# Variants of a nanobody against a ClbS/DfsB family protein

The starting design was a nanobody directed at a bacterial four-helix bundle protein of the ClbS/DfsB family. All structures and binding outcomes here are computational predictions, and none comes from an assay.

Target sequence: MVLQEIIDDIHALKEDLESYERKYGVLSETFYESYINGEAPEDENWVLDWSDWAGAYKIWLRRQEQYRETIS

Starting nanobody: EVQLVESGGGLVQPGGSLRLSCAASGFTFSYYFMYWVRQAPGKGLEWVSEIDSEDGDKKYPQSVRGRFTISRDNAKNTLYLQMNSLRPEDTAVYYCAKSGPRASSSSYGRTDSVRGQGTLVTVSS

The two are predicted to dock like this:
């Protein structure tokens, strides 16, 4: 990916992550740690949103790493 | 039109194995994280497995870790779940799901997440 594409993705992902955080009242890092350890958050009705939220967070982490690699 | 069609469910004894398949069409399969979720009778949806679209990394909840294996074949647009050492509590309708987030080398985008119609797995003596 070129640098501008990485930056655009980081911004779009941040908007999506903040939307989930507002909806569920938990910051993405806290949610993700529970998710990858196999622990469900308190509300089981959120399972499909949780999968999308976890996916978005993982992509956001990957774009952050790609950014660091590109500018080093 | 996005379609996900699960198959491979059935009746199996405790300790047995099954392999589920999910045929995907209507989207670029390789761009999306794929999931298995399940719903036991009278219960809510439970996340069962996830596979990353870019690095192929696999995640499992504690309830199935070491027994279930997710995999994908991007050339065949097919997602798999190998289920070993099955227990009665694994009885559920299993659904294949496509992520909403698009994870490709070109750009991030957001789409609707989609779930298939499901395949029934019954684990009973």
């Amino acid at each position: 990916m070129v640098l501008q594409e990485i930056i655009d993705d980081i911004h779009a992902l941040k908007e999506d992550l903040e939307s989930y955080e507002r909806k569920y009242g938990v910051l993405s890092e806290t949610f993700y740690e529970s998710y990858i350890n196999g622990e469900a958050p308190e509300d089981e009705n959120w399972v499909l949103d949780w999968s999308d939220w976890a996916g978005a967070y993982k992509i956001w982490l990957r774009r952050q790493e790609q950014y660091r690699e590109t500018i080093s | 039109e996005v379609q996900l069609v699960e198959s491979g469910g059935g009746l199996v004894q405790p300790g047995g194995s099954l392999r589920l398949s999910c045929a995907a069409s209507g989207f670029t399969f390789s761009y999306y994280f794929m999931y298995w979720v399940r719903q036991a009778p009278g219960k809510g949806l439970e996340w069962v497995s996830e596979i990353d679209s870019e690095d192929g990394d696999k995640k499992y909840p504690q309830s199935v870790r070491g027994r279930f294996t997710i995999s994908r074949d991007n050339a065949k647009n097919t997602l798999y779940l190998q289920m070993n050492s099955l227990r009665p509590e694994d009885t559920a309708v299993y659904y294949c799901a496509k992520s909403g987030p698009r994870a490709s080398s070109s750009s991030y985008g957001r789409t609707d997440s989609v779930r298939g119609q499901g395949t029934l797995v019954t684990v009973s003596s």

Numbering is sequential along each chain, with no antibody scheme applied.

The nanobody lay across a largely helical surface. Its Phe33, in CDR1, rested on target Gly55, Lys58 and Ile59, while the acidic residues of CDR2 paired with target Lys58, Arg62 and Arg63. In CDR3, Pro101 sat against target Asp52 and Ala56, and Tyr108 lay along the target helix from Asp9 to Asp16. Framework residues Leu45 and Trp47 extended the interface.

Each candidate altered the current lead, the best nanobody so far, and its changes were carried forward only where stated.

## Glycine in place of Ser107

Predicted affinity rose with glycine at 107, and this candidate became the current lead. Serine had only grazed target Asp9, and glycine grazed target Met1 and Asp9. Such faint contacts do not explain the gain, though glycine may have eased the backbone geometry of CDR3.

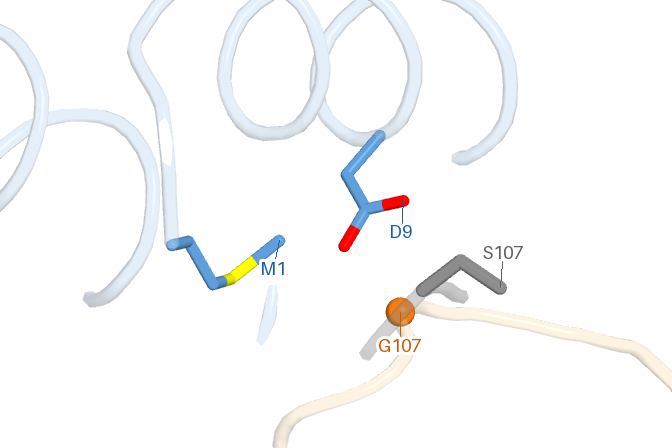
Glycine (orange) in place of Ser107 (gray), with target Met1 and Asp9 (blue). These views use one predicted model apiece and draw its polar contacts as dashes; the text goes by what most predictions agree on, which may be fewer bonds.

## Glycine in place of Glu54, tyrosine in place of Pro101

Together, Gly54 and Tyr101 were predicted to be harmful. Glycine gave up salt bridges to target Arg62 and Arg63. Tyrosine kept proline's contact with target Asp52 and hydrogen-bonded to target Asp16, but binder Phe33 left target Ile59. Either change could have been responsible.

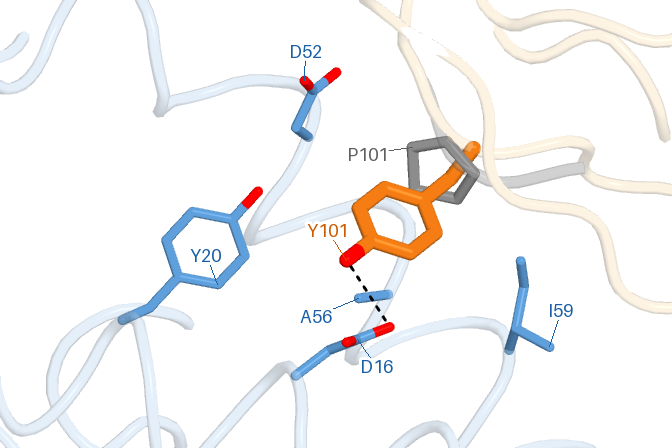
Tyrosine in place of Pro101, with target Asp16, Tyr20, Asp52 and Ala56.

## Glutamate in place of Arg110, aspartate in place of Ser113

Acidic residues at 110 and 113 reduced predicted binding. Arginine had touched target Asp16 and hydrogen-bonded to target Tyr20, whereas glutamate found no stable partner. Binder Asp113 leaned on target Leu48. Added negative charge probably suited this acidic part of the target poorly.

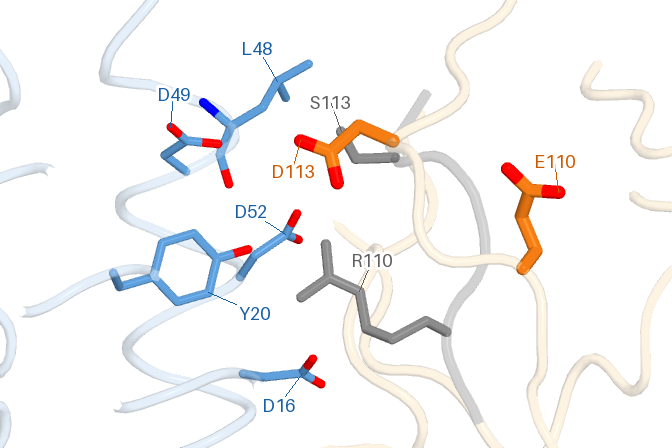
Glutamate and aspartate in place of Arg110 and Ser113, with target Asp16, Tyr20, Leu48 and Asp52.

## Threonine in place of Tyr108

Threonine at 108 brought a predicted loss. Tyrosine had covered target Asp9, Ala12, Leu13 and Ile59 and hydrogen-bonded to target Asp16. Threonine, apparently too short to span that surface, held none of these contacts.

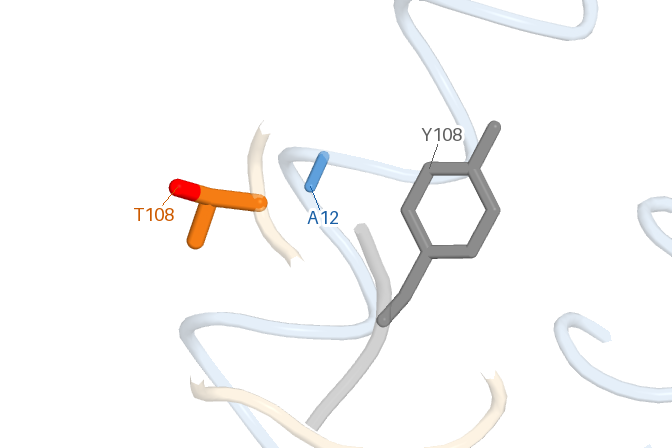
Threonine in place of Tyr108 near target Ala12, with the old binder overlaid on the new pose.

## Asparagine in place of Asp52

With asparagine at binder position 52, predicted affinity fell. Salt bridges to target Lys58 and Arg62 gave way to a glancing contact with that lysine. Since the two side chains are nearly the same size, the missing charge is the likely cause.

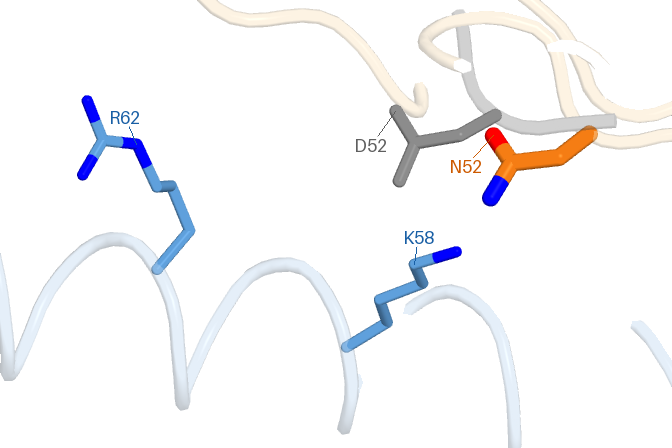
Asparagine in place of binder Asp52, with target Lys58 and Arg62.

## Proline in place of Ser53, alanine in place of Ser99

Pro53 and Ala99 gave a large predicted gain, and both entered the current lead. Before and after, position 53 had no lasting target contact and position 99 only brushed target Asp52. Elsewhere, binder Trp47 gained a hydrogen bond to target Ser51 as binder Tyr35 lost one to that residue's backbone. The pair may have helped shape the loops, but neither can be credited alone.

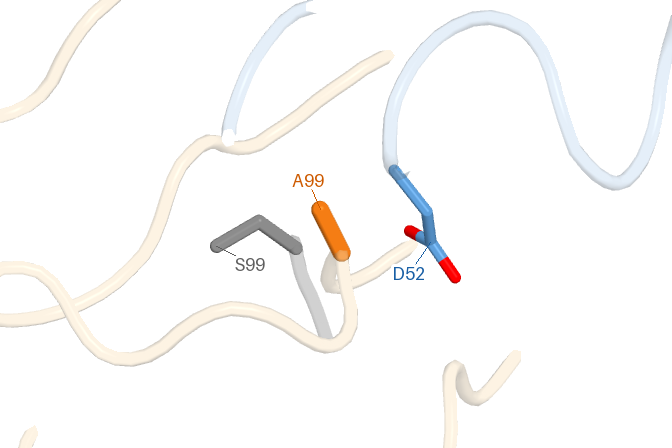
Alanine in place of Ser99, with target Asp52.

## Tyrosine in place of Pro101

Introduced alone, Tyr101 sharply reduced predicted binding. Proline had fitted against target Asp52, Gly55 and Ala56. Tyrosine reached target Ile59 and hydrogen-bonded to the backbone of target Ala56, but binder Phe33, Leu45 and Trp47 each lost some packing. The larger ring may have disturbed the wider fit.

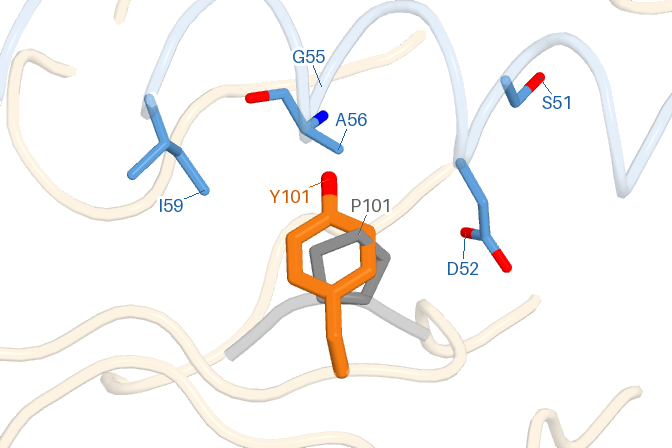
Tyrosine in place of Pro101, with target Asp52, Gly55, Ala56 and Ile59.

## Arginine in place of Glu50, lysine in place of Pro101

The candidate carrying Arg50 and Lys101 showed a large predicted loss. Glutamate's hydrogen bonds to target Tyr35 and Ser51 were exchanged for scattered, faint contacts. Lysine left proline's site for target Asp16 and Tyr20. Both disruptions plausibly contributed.

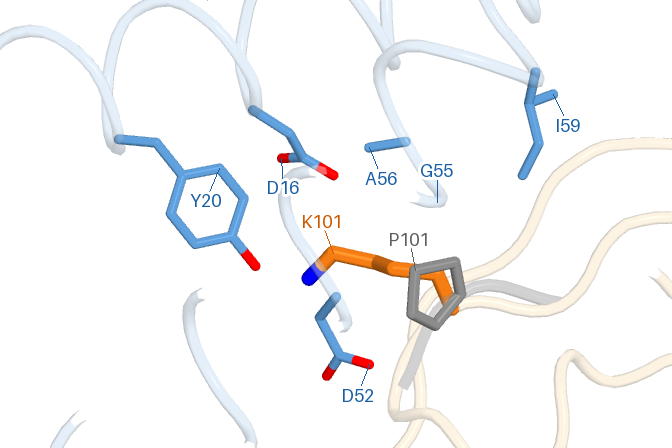
Lysine in place of Pro101, with target Asp16, Tyr20, Asp52 and Ala56.

## Methionine in place of Glu50, arginine in place of Ala99

Predicted affinity fell steeply with Met50 and Arg99. Arginine formed a salt bridge to target Asp52, but methionine lacked the hydrogen bonds to target Tyr35 and Ser51. This again suggested a role for binder Glu50, although arginine's bulk may also have been costly.

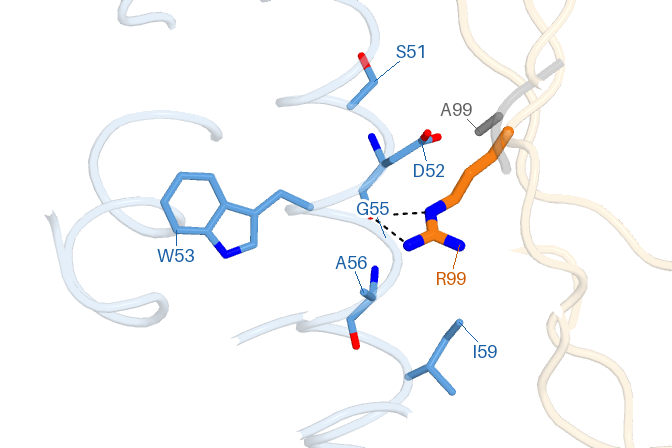
Arginine in place of Ala99, with target Ser51, Asp52 and Trp53.

## Arginine in place of Tyr108

Arginine at 108 was predicted to be very harmful. It formed a salt bridge with target Asp9 and lay against target Met1, Glu5 and Asp8. That apparently could not replace tyrosine's packing on target Ala12, Leu13 and Ile59 and its hydrogen bond to target Asp16.

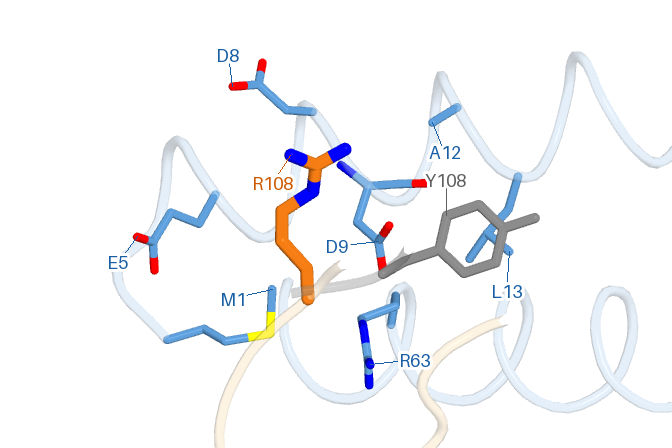
Arginine in place of Tyr108, with target Met1, Glu5, Asp8 and Asp9.

## Serine in place of Phe33

Serine at 33 greatly reduced predicted binding. The phenyl ring had covered target Gly55, Lys58 and Ile59, while serine made no persistent contact. A helical glycine leaves a shallow hollow, which serine was probably too small to fill.

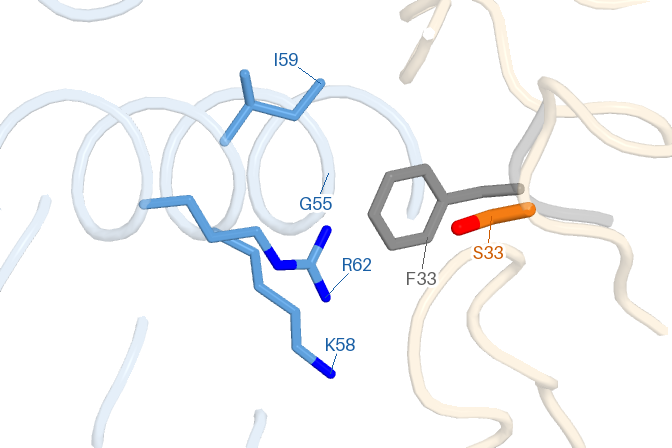
Serine in place of Phe33, with target Gly55, Lys58 and Ile59.

## Tryptophan in place of Tyr108, asparagine in place of Arg110

Combining Trp108 with Asn110 produced a large predicted loss. Tryptophan still covered target Asp9, Ala12 and Leu13, but lost target Ile59 and the hydrogen bond to target Asp16. Asparagine dropped arginine's salt bridge to that same aspartate and its hydrogen bond to target Tyr20. Depriving the carboxylate of both partners may explain the result.

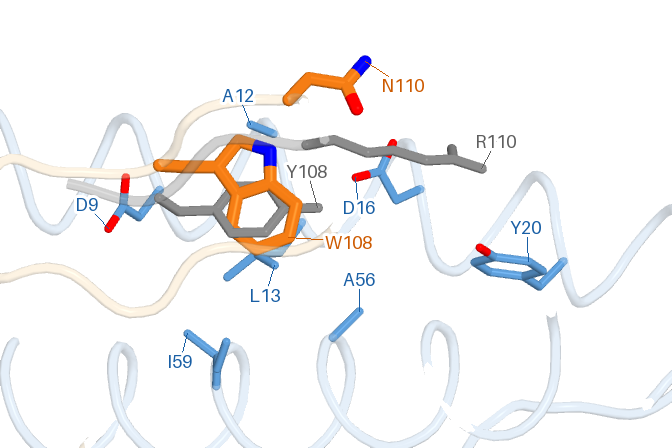
Tryptophan and asparagine in place of Tyr108 and Arg110, with target Leu13, Asp16 and Tyr20.

## Alanine in place of Lys58

Alanine at binder position 58 was predicted to be helpful and joined the current lead. Neither side chain engaged the target steadily, and binder Leu45 lost its packing on target Leu48. The contacts leave this gain unexplained.

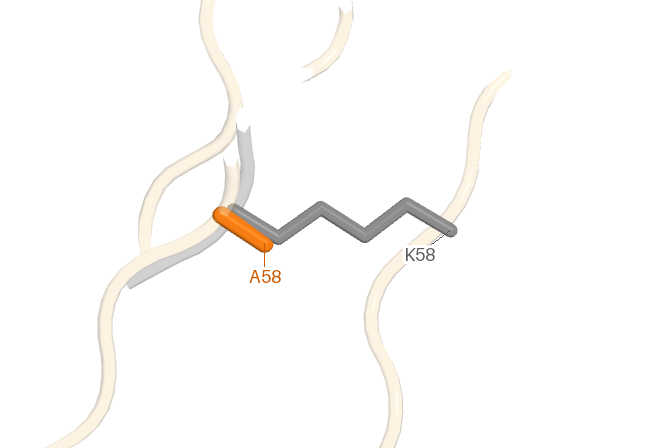
Alanine in place of binder Lys58, with no target residue near enough to draw.

## Methionine in place of Lys59

With Met59, predicted binding was essentially unchanged, and the current lead kept lysine. Both side chains rested on target Tyr35 and Ile36, suggesting that this contact depended on a long flexible chain more than on charge.

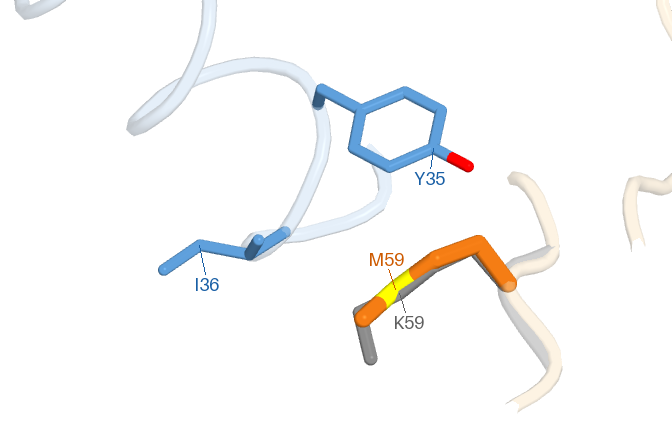
Methionine in place of Lys59, with target Tyr35 and Ile36.

## Isoleucine in place of Pro101

Isoleucine at 101 made predicted affinity fall sharply. It retained target Asp52 but lost target Gly55 and Ala56, and binder Phe33 parted from target Lys58. Hydrophobicity alone seemed no substitute for proline's compact ring and constrained backbone.

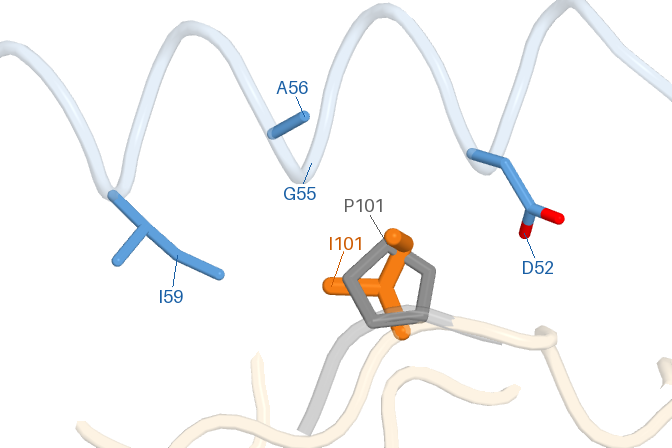
Isoleucine in place of Pro101, with target Asp52, Gly55 and Ala56.

## Glutamine in place of Ser104

Glutamine at 104 gave a predicted loss. Both residues hydrogen-bonded to target Arg63 through their own backbone, so the contacts offer no clear reason.

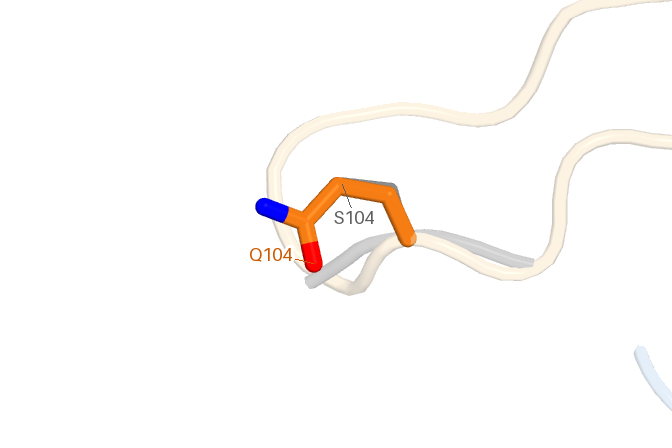
Glutamine in place of Ser104, with no target residue near enough to draw.

## Glutamate in place of Asp52 and Asp57

Glutamates at binder positions 52 and 57 were predicted to be strongly harmful. Glu52 kept the salt bridge to target Lys58 but lost target Arg62, and Glu57 no longer reached the lysine. Binder Glu54 and Asp55 also lost salt bridges. With charge conserved, the acidic cluster appeared sensitive to side-chain length.

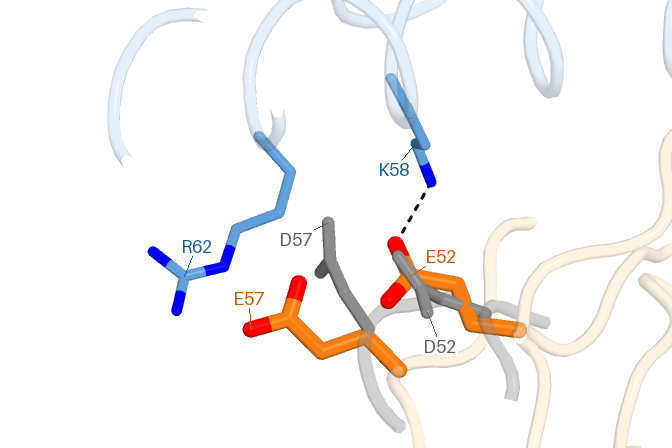
Glutamates in place of binder Asp52 and Asp57, with target Lys58 and Arg62.

## Leucine in place of Asp55, asparagine in place of Pro101

Predicted binding was much reduced with Leu55 and Asn101. Leucine forfeited the salt bridges to target Lys58 and Arg62. Asparagine hydrogen-bonded to the backbone of target Asp52 but lost the packing on target Gly55 and Ala56. Their separate costs are unknown.

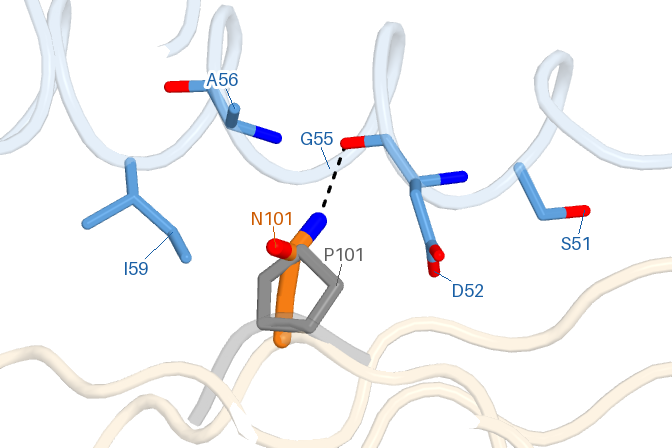
Asparagine in place of Pro101, with target Asp52, Gly55 and Ala56.

## The final lead and the target's preferences

The top-ranked variant carried proline in place of Ser53, alanine in place of both Lys58 and Ser99, and glycine in place of Ser107. Its predicted binding was greatly improved over the start, and its interface was modelled with confidence.

Final nanobody: EVQLVESGGGLVQPGGSLRLSCAASGFTFSYYFMYWVRQAPGKGLEWVSEIDPEDGDAKYPQSVRGRFTISRDNAKNTLYLQMNSLRPEDTAVYYCAKAGPRASSSGYGRTDSVRGQGTLVTVSS

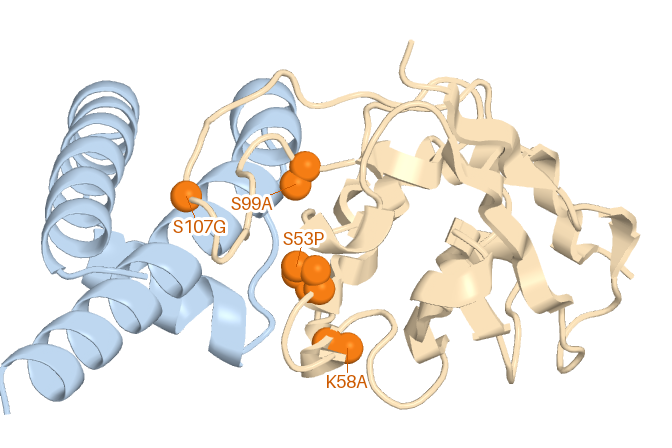
The final complex, with the target pale blue, the binder pale orange and side chains that differ from the start as orange spheres.

The predictions favor a binder that fits the helices closely: an aromatic ring at 33 over target Gly55, proline at 101 against target Gly55 and Ala56, and tyrosine at 108, combining nonpolar packing with a hydrogen bond to target Asp16. They also favor an acidic CDR2 facing target Lys58 and Arg62, most clearly aspartate at 52. Support for binder Glu50, Glu54, Asp55, Asp57 and Arg110 is less direct, since each was changed only alongside another residue.

The changes to avoid are those that shrink the aromatics, replace binder Pro101, or neutralize or lengthen the CDR2 aspartates. A new salt bridge or hydrogen bond was no guarantee of a better candidate. The predicted gains came from keeping the main contact residues and placing small or conformationally restricted residues at nearby loop positions with little or no target contact.